How does a small protein grip a helix whose exposed face is largely leucine and methionine, with charged and polar groups close by? That is the problem posed by this site on an L,D-TPase catalytic domain-containing protein from Aeromonadales.

Target sequence: MPQGSLNAIPEQVQLEVELDALSVPSTVELTEEAWSEPHNELSELDFDIEEPELELPSRSQLSSPLPAPLMRDPQRYDEDLAAGVKRFQARHGLTVDGVIGAQTYAWLNTPPLQRAQLLMRSMLRTLIGDDLPSSYMLVNIPEYHLRLYQNQALVFESNVIVGQNKRKTPIMASKITSVVFNPPWNVPRSIINKDILPKLARDPYYLDRQGFEVLDNSGTHIIPREEWQTRFEEGGGFPYRLRQRPGRGNALGAYKFHLPNNDAIYLHDTPGRGLFARDSRAFSSGCVRVEGAEQLADWLLHDQLSSARLSALKANPETKWVKVKQALPLYMVYWPGWLGENGQPQFRNDIYGFDNGITSPFKAG

Starting 80-residue helical binder: DSSDDDDKEILKEMFKILKFIRKKAAKKKNSKNIPGDLKVVLKLLEEQEESSKASGKSKKEFKELIELAEEFQKMITNRR

The two are predicted to dock like this:
Amino acid sequence: MPQGSLNAIPEQVQLEVELDALSVPSTVELTEEAWSEPHNELSELDFDIEEPELELPSRSQLSSPLPAPLMRDPQRYDEDLAAGVKRFQARHGLTVDGVIGAQTYAWLNTPPLQRAQLLMRSMLRTLIGDDLPSSYMLVNIPEYHLRLYQNQALVFESNVIVGQNKRKTPIMASKITSVVFNPPWNVPRSIINKDILPKLARDPYYLDRQGFEVLDNSGTHIIPREEWQTRFEEGGGFPYRLRQRPGRGNALGAYKFHLPNNDAIYLHDTPGRGLFARDSRAFSSGCVRVEGAEQLADWLLHDQLSSARLSALKANPETKWVKVKQALPLYMVYWPGWLGENGQPQFRNDIYGFDNGITSPFKAG
Amino acid sequence: DSSDDDDKEILKEMFKILKFIRKKAAKKKNSKNIPGDLKVVLKLLEEQEESSKASGKSKKEFKELIELAEEFQKMITNRR
């Protein structure tokens, strides 16, 4: 279908570009401490364990019928209008169903000036950041999408889940340095208190069923059941660390992708795959969940490991850290507007509110 | 009239961004995509002007922004 065959006259644009992304880091300091996991025990990464209500509709309750066509060929007009709405929806990261729901209506009513502003903010963010190398991985946070480029060509992409507004995925630059097979999960204190202890109070065997080990504050010694259970049941609290063993129910799934950074962020797999079907995917405590985690691991390691060794690592129940020979640069960016590969503008919702009510960080020139 | 004030704040920011891009573009490899981006921005600004309820003041600043962006696009596009 040729460009512009359906006249989307109200191609209005929400023009809110987050200029605070001017602080996109050009490099991340690499230290040996950055590759340990003690910060993960203090983070809220595990708040995003699989939600049982994943079956809730995300958009169907907001959908409305298409307006009636008025042209001399109504059947053709309806088809052309629906195709145009689908193209519009694709450019905005909406469900491509041709049904004008609330989010489609909101974008249709976004003025072109605001759309221009969003694109110019992304141009600014691109210019203040480091030049992108020819091979790198990029997570566009408001897009909920990951792309991997090799020699300027797109070779892998995946849907992702990013942090909630109250637990934002940070804008950063780093490198993928390791793939961790069958990772354990070190549970953050907030998740212990908010999610796990209430369940433990109702089910004394909850930790055993979920594969948690109870550890002292050093993380080196297992606390016997009688000791931690007696203290908890007597109202003495739960001053222990929790670690979930690797395996089927582990919140990190089968893969963790390590990167040095100061925010305790990593990419990982997940057992909760249903959330990837949602249009809005800001559910995590800051880490990036990757729908195609197995394929990403395969891609990162295919030049350094045989298929047989990869299969053996996947089948091994023990945690294995595999260093990536050539660490892959990784950029986490916040582009609510940008040009796609075919030159068509792309827009996404401002999920963190950086464009609404945030004072421009741009200094007076 | 508050819509006019919002438009003026957007235009003010876009002027600042264009001035910054003009200053930085010659030194950055990332600038090679700028002409394409500006082309889309100019199209959107033209669409806004045609559909306009913009005030006379907003229209003047709006036309100035379009002219600046057009001059800048020509300058970057003409570099080899």

All structures and binding effects here are computed rather than measured. Each variant is compared with the parent, the best design so far.

Is the binder predicted to bind better with Leu38Met+Leu44Arg? No, far worse. On binder helix 2, Leu38 touches target Met123, and Leu44 lies against target Pro112, Arg115 and Ala116. The variant cannot be placed reliably. A positive charge beside Arg115 may be unwelcome, though either substitution could be responsible.

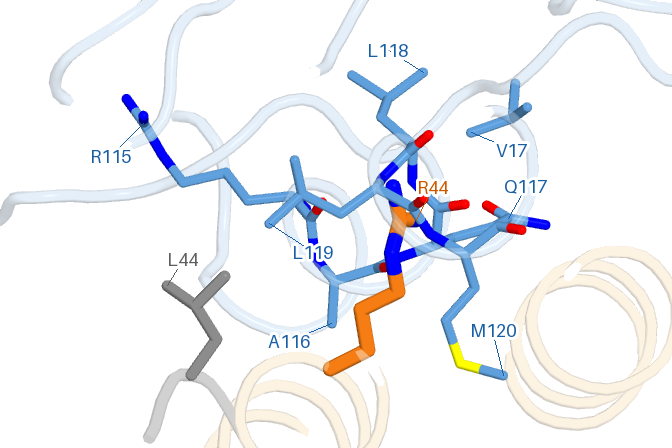
Leu44Arg on the parent's pose near target Arg115 and Ala116, with the old side chain gray, the new one orange and target residues blue. Throughout, dashed lines are the polar contacts of just the one model drawn; the description keeps to bonds found in a majority of the models.

Does Glu13Leu+Lys32Ala retain, exceed or fall short of the parent's predicted binding? It falls far short. Glu13, on binder helix 1, hydrogen-bonds to target Gln117 and forms a salt bridge with target Arg121, while loop residue Lys32 only grazes the target. Leucine can make neither bond, which may explain why no dependable complex emerges.

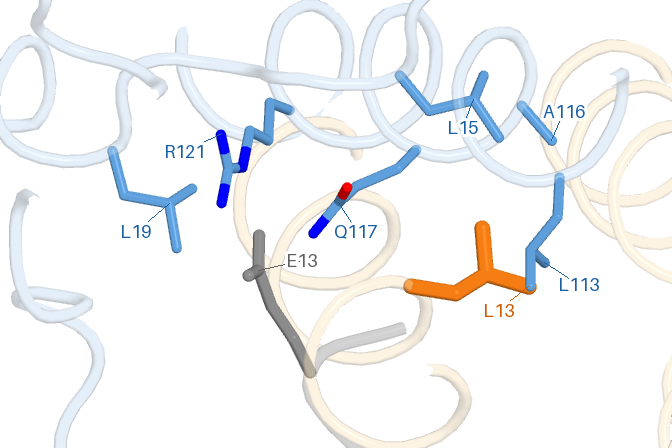
Glu13Leu on the parent's pose, near target Gln117 and Arg121.

Does Met14Tyr+Lys16Leu leave modelled binding intact? No, it impairs it severely. On helix 1, Met14 nestles among target Ala116, Gln117 and Met120, whereas Lys16 has no lasting contact. The variant's placement is uncertain, but a rigid ring replacing flexible methionine is the likelier problem.

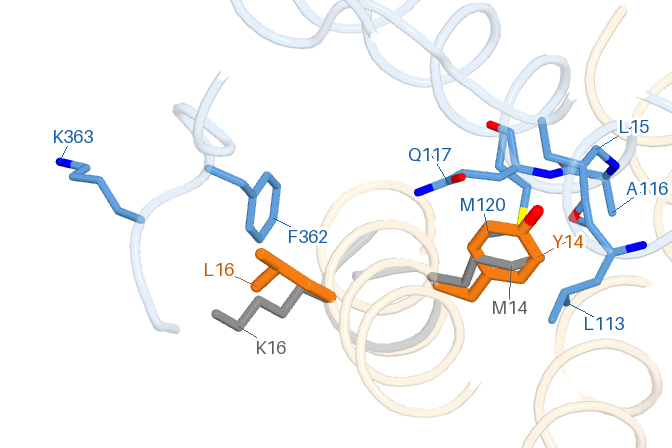
Met14Tyr+Lys16Leu on the parent's pose, with target Ala116, Gln117 and Met120.

Should Met14Tyr+Leu44Phe make the binder stickier? No, it is predicted to be much less sticky, with no settled binding position. Both original side chains meet target Ala116, from different helices, and aromatic rings may crowd that close approach.

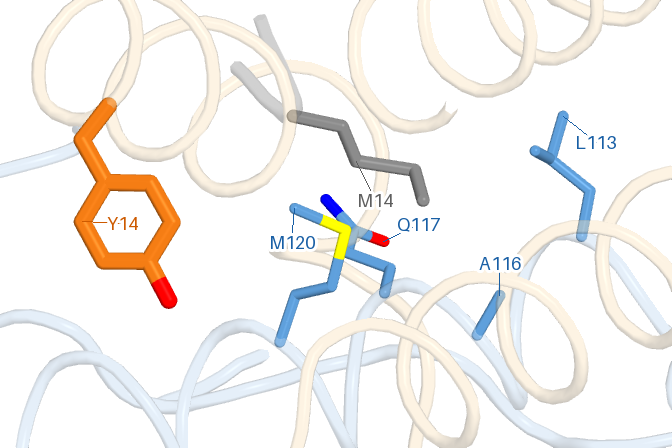
Met14Tyr on the parent's pose, near target Ala116 and Met120.

Is Ile34Gln+Leu44Ala better, worse or a tie in predicted binding? Far worse. On helix 2, Ile34 rests against target Met123 and Leu127. Glutamine brings polarity there, while alanine shortens the reach toward target Pro112 and Arg115. Lost nonpolar contact is a plausible cause, though there is no trustworthy pose to inspect.

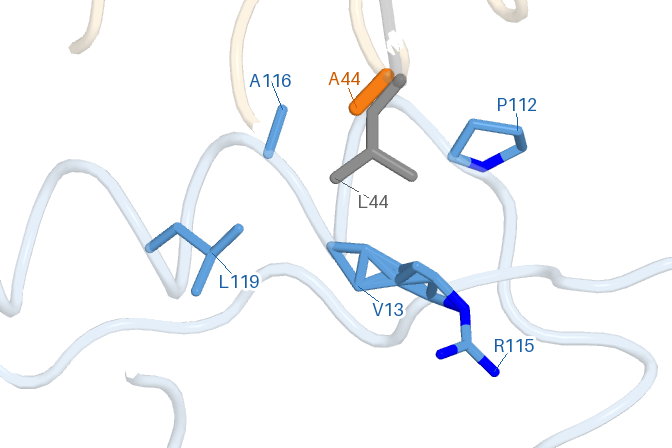
Leu44Ala on the parent's pose, near target Pro112, Arg115 and Ala116.

How would binding shift with Ile17Asn+Phe20Gln? It is predicted to strengthen, and this variant becomes the parent. On helix 1, Asn17 keeps isoleucine's contacts with target Met120 and Leu124 but loses Arg121. Gln20 keeps target Leu124 but loses Ile128. Binder Ile21 gains target Met120 as Val41 loses it, and binder Lys24 gains target Leu124 and Ile128. The amides may let neighbors settle differently, but the contacts do not clearly explain the gain.

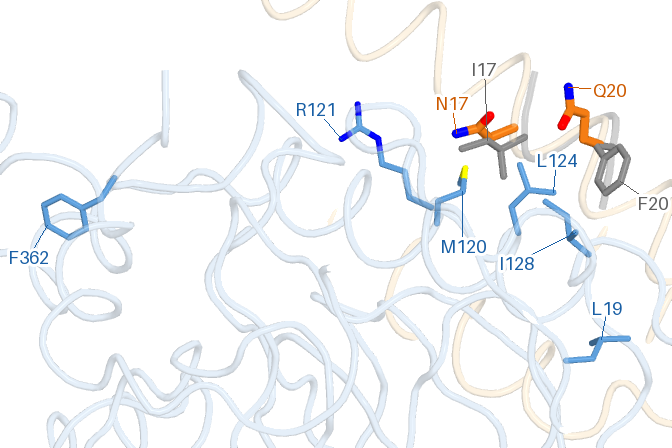
Ile17Asn+Phe20Gln beside target Met120, Arg121, Leu124 and Ile128.

Does Ile21Tyr+Val41Tyr improve computed binding? No, it is far worse. Ile21 on helix 1 sits among target Met120, Met123, Leu124 and Leu127, and Val41 on helix 2 meets target Leu119. The variant finds no convincing fit, perhaps because tyrosine is too bulky at one or both positions.

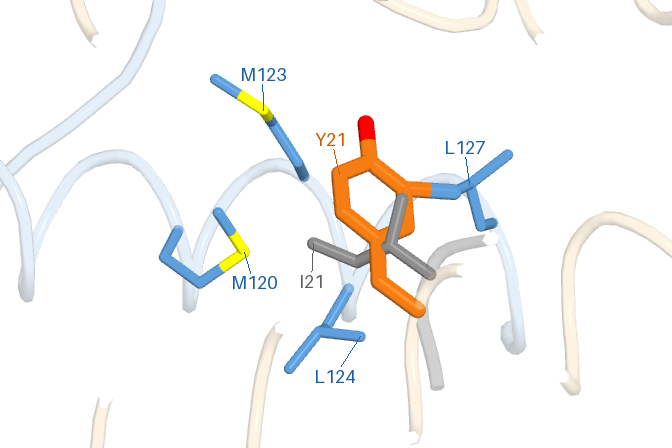
Ile21Tyr with target Met120, Met123, Leu124 and Leu127.

Does Lys28Ala+Leu44Phe match, beat or trail the parent's predicted binding? It trails badly, and its position on the target is unresolved. Alanine cannot reproduce the hydrogen bonds from loop residue Lys28 to the backbone of target Leu127 and Gly129. Leu44 is also suspect, since arginine, alanine and phenylalanine there all accompany large losses, though never as the only substitution.

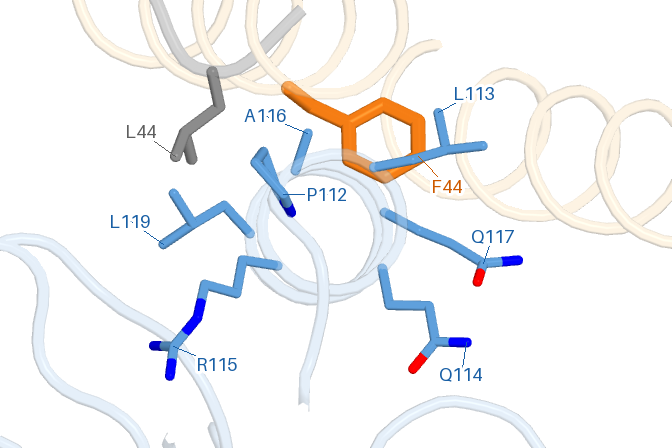
Leu44Phe on the parent's pose, near target Pro112, Arg115 and Ala116.

Does Lys24Leu+Asp37Thr leave predicted binding intact? Yes, and it improves it, so both substitutions join the parent. On helix 1, Leu24 keeps lysine's contacts with target Leu127 and Ile128 but loses Leu124. On helix 2, Thr37 keeps target Met123 and trades Leu339 for Leu119. Binder Leu38 and Val40 draw away from target Met123 and Leu339, respectively. The gain may come from removing charges that are costly to bury against nonpolar surface.

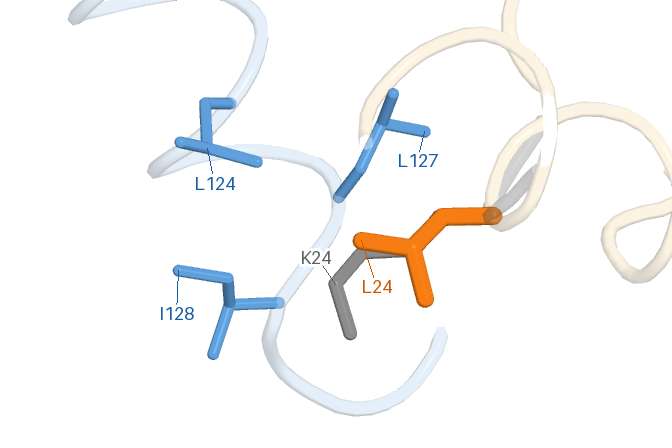
Lys24Leu near target Leu124, Leu127 and Ile128, with the old binder laid onto the new pose.

Is Ile10Met+Leu18Ala expected to make the binder stickier? No, far less sticky. On helix 1, Met10 keeps target Leu113 but loses Gln117, and Ala18 scarcely reaches target Met120, which leucine contacts. The binder shifts, and its Glu13 loses the hydrogen bond to Gln117. New contacts elsewhere apparently do not compensate.

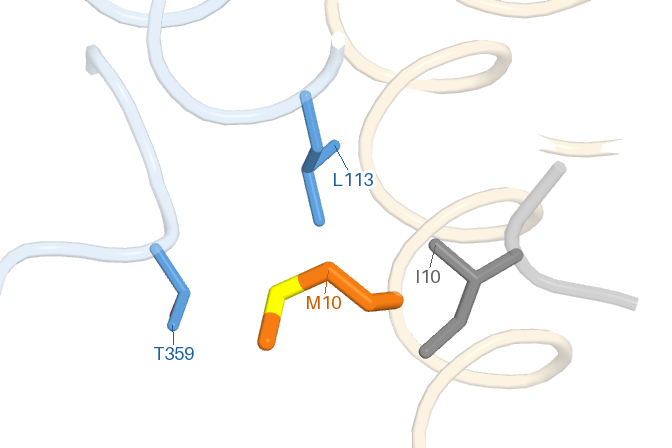
Ile10Met near target Leu113 and Thr359, with the old binder laid onto the new pose.

Which describes predicted binding with Leu11Lys+Leu38Ile: better, worse or a tie? A tie, so the parent stays. Lys11 on helix 1 touches target Leu113 as leucine does, presumably through its hydrocarbon stem. Ile38 firms up a marginal contact with target Met123, and the pose shifts without net benefit.

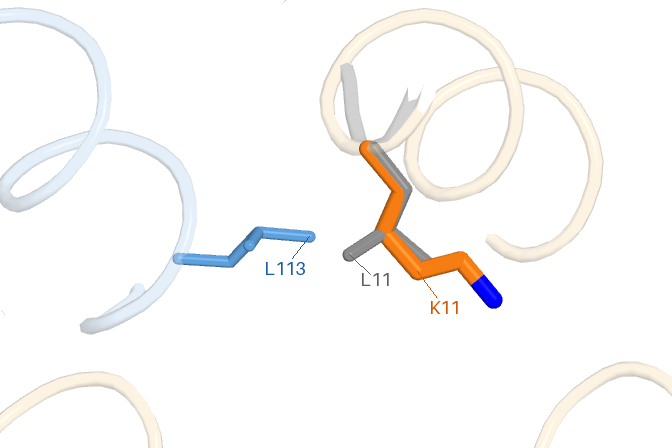
Leu11Lys beside target Leu113, with the old binder laid onto the new pose.

How would binding shift if the binder took on Asp6Tyr+Gln48Phe? It is predicted to weaken greatly. Tyr6 on helix 1 hydrogen-bonds to target Gln114, where aspartate has no stable contact. On helix 2, however, Phe48 still touches target Leu113 but loses glutamine's hydrogen bond to its backbone, along with the contact with target Pro112. The binder moves and sheds other contacts, suggesting that Gln48 helps hold it in register.

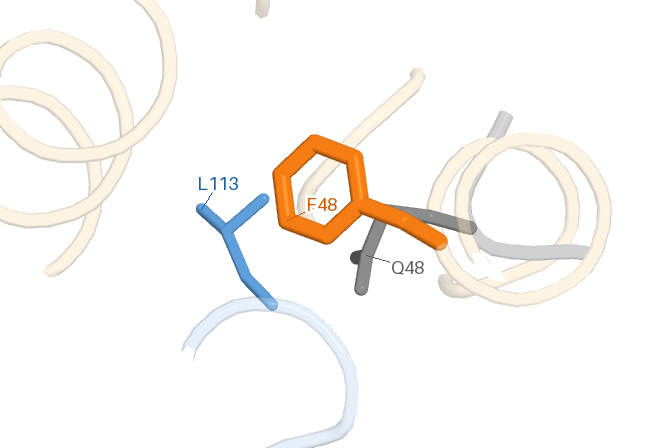
Gln48Phe beside target Leu113, with the old binder laid onto the new pose.

Is modelled binding better with Asp6Tyr+Leu38Tyr? No, worse. Tyr6 reaches target Gln114 and Ile358, and Tyr38 meets target Met123 more fully than leucine does. Target Met120 exchanges binder Asn17 for Val41. These contacts do not explain the loss.

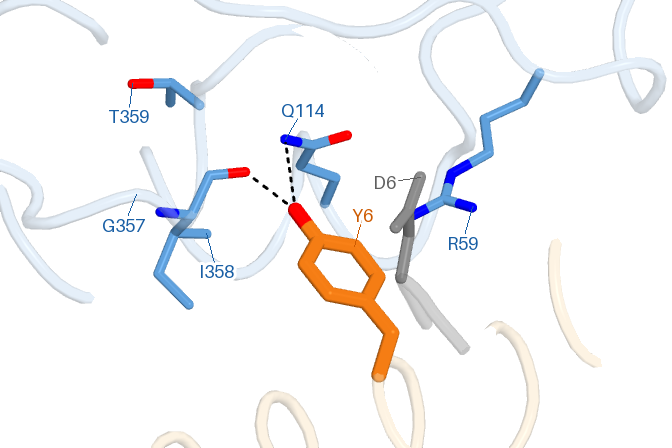
Asp6Tyr near target Gln114 and Ile358.

Does Asp6Leu+Lys28Arg retain, exceed or fall short of the parent's computed binding? It roughly retains it, and the parent stays. Leu6 only brushes target Gln114. Arg28 preserves lysine's backbone hydrogen bonds and its salt bridge with target Asp131, and adds a bond to the backbone of target Ile128. Either long, positive side chain seems to serve.

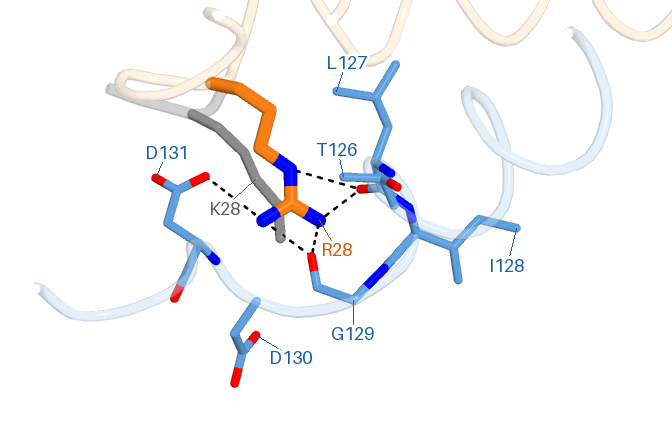
Lys28Arg with target Leu127, Ile128, Gly129 and Asp131.

Does Glu9Phe+Leu18Met leave predicted binding intact? Yes, essentially untouched, and neither substitution is kept. Position 9 on helix 1 makes no persistent contact with either side chain. Met18 meets target Met120 as leucine does, consistent with their similar size and nonpolar character.

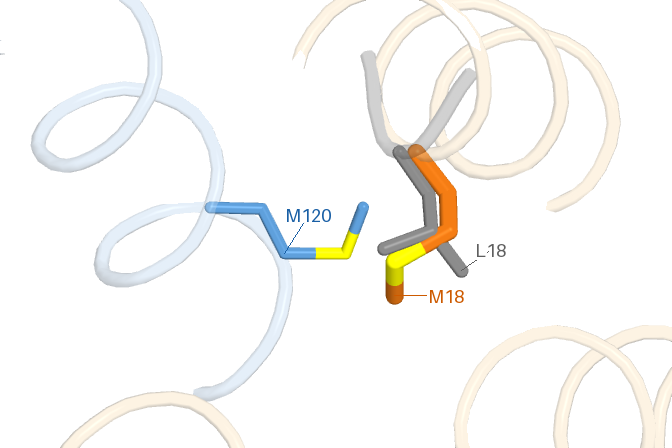
Leu18Met beside target Met120.

The best design carries Ile17Asn+Phe20Gln+Lys24Leu+Asp37Thr and is predicted to bind better than the start.

Its sequence: DSSDDDDKEILKEMFKNLKQIRKLAAKKKNSKNIPGTLKVVLKLLEEQEESSKASGKSKKEFKELIELAEEFQKMITNRR

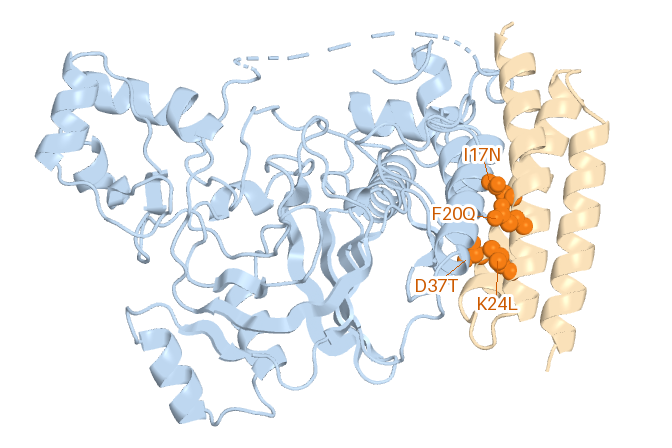
The final complex, with the target pale blue, the binder pale orange and side chains that differ from the start as orange spheres.

For this target, the predictions favor a binder face of medium-sized nonpolar side chains: Met14 and Leu44 around target Ala116, leucine or methionine at 18 against target Met120, Ile21 and Ile34 against target Met123 and Leu127, and Val41 against target Leu119. Around that face they favor polar groups with definite partners: Glu13 for target Gln117 and Arg121, Gln48 for the backbone of target Leu113, and lysine or arginine at 28 for the end of the target helix and Asp131. They also favor amides at binder positions 17 and 20, and uncharged Leu24 and Thr37.

Because substitutions come in pairs, each individual preference is an inference. With that caution, the predictions argue against aromatic rings at binder positions 14, 21, 41 and 44, shrinking 18 or 44 to alanine, placing a positive charge at 44, and removing the hydrogen-bonding groups at 13, 28 and 48.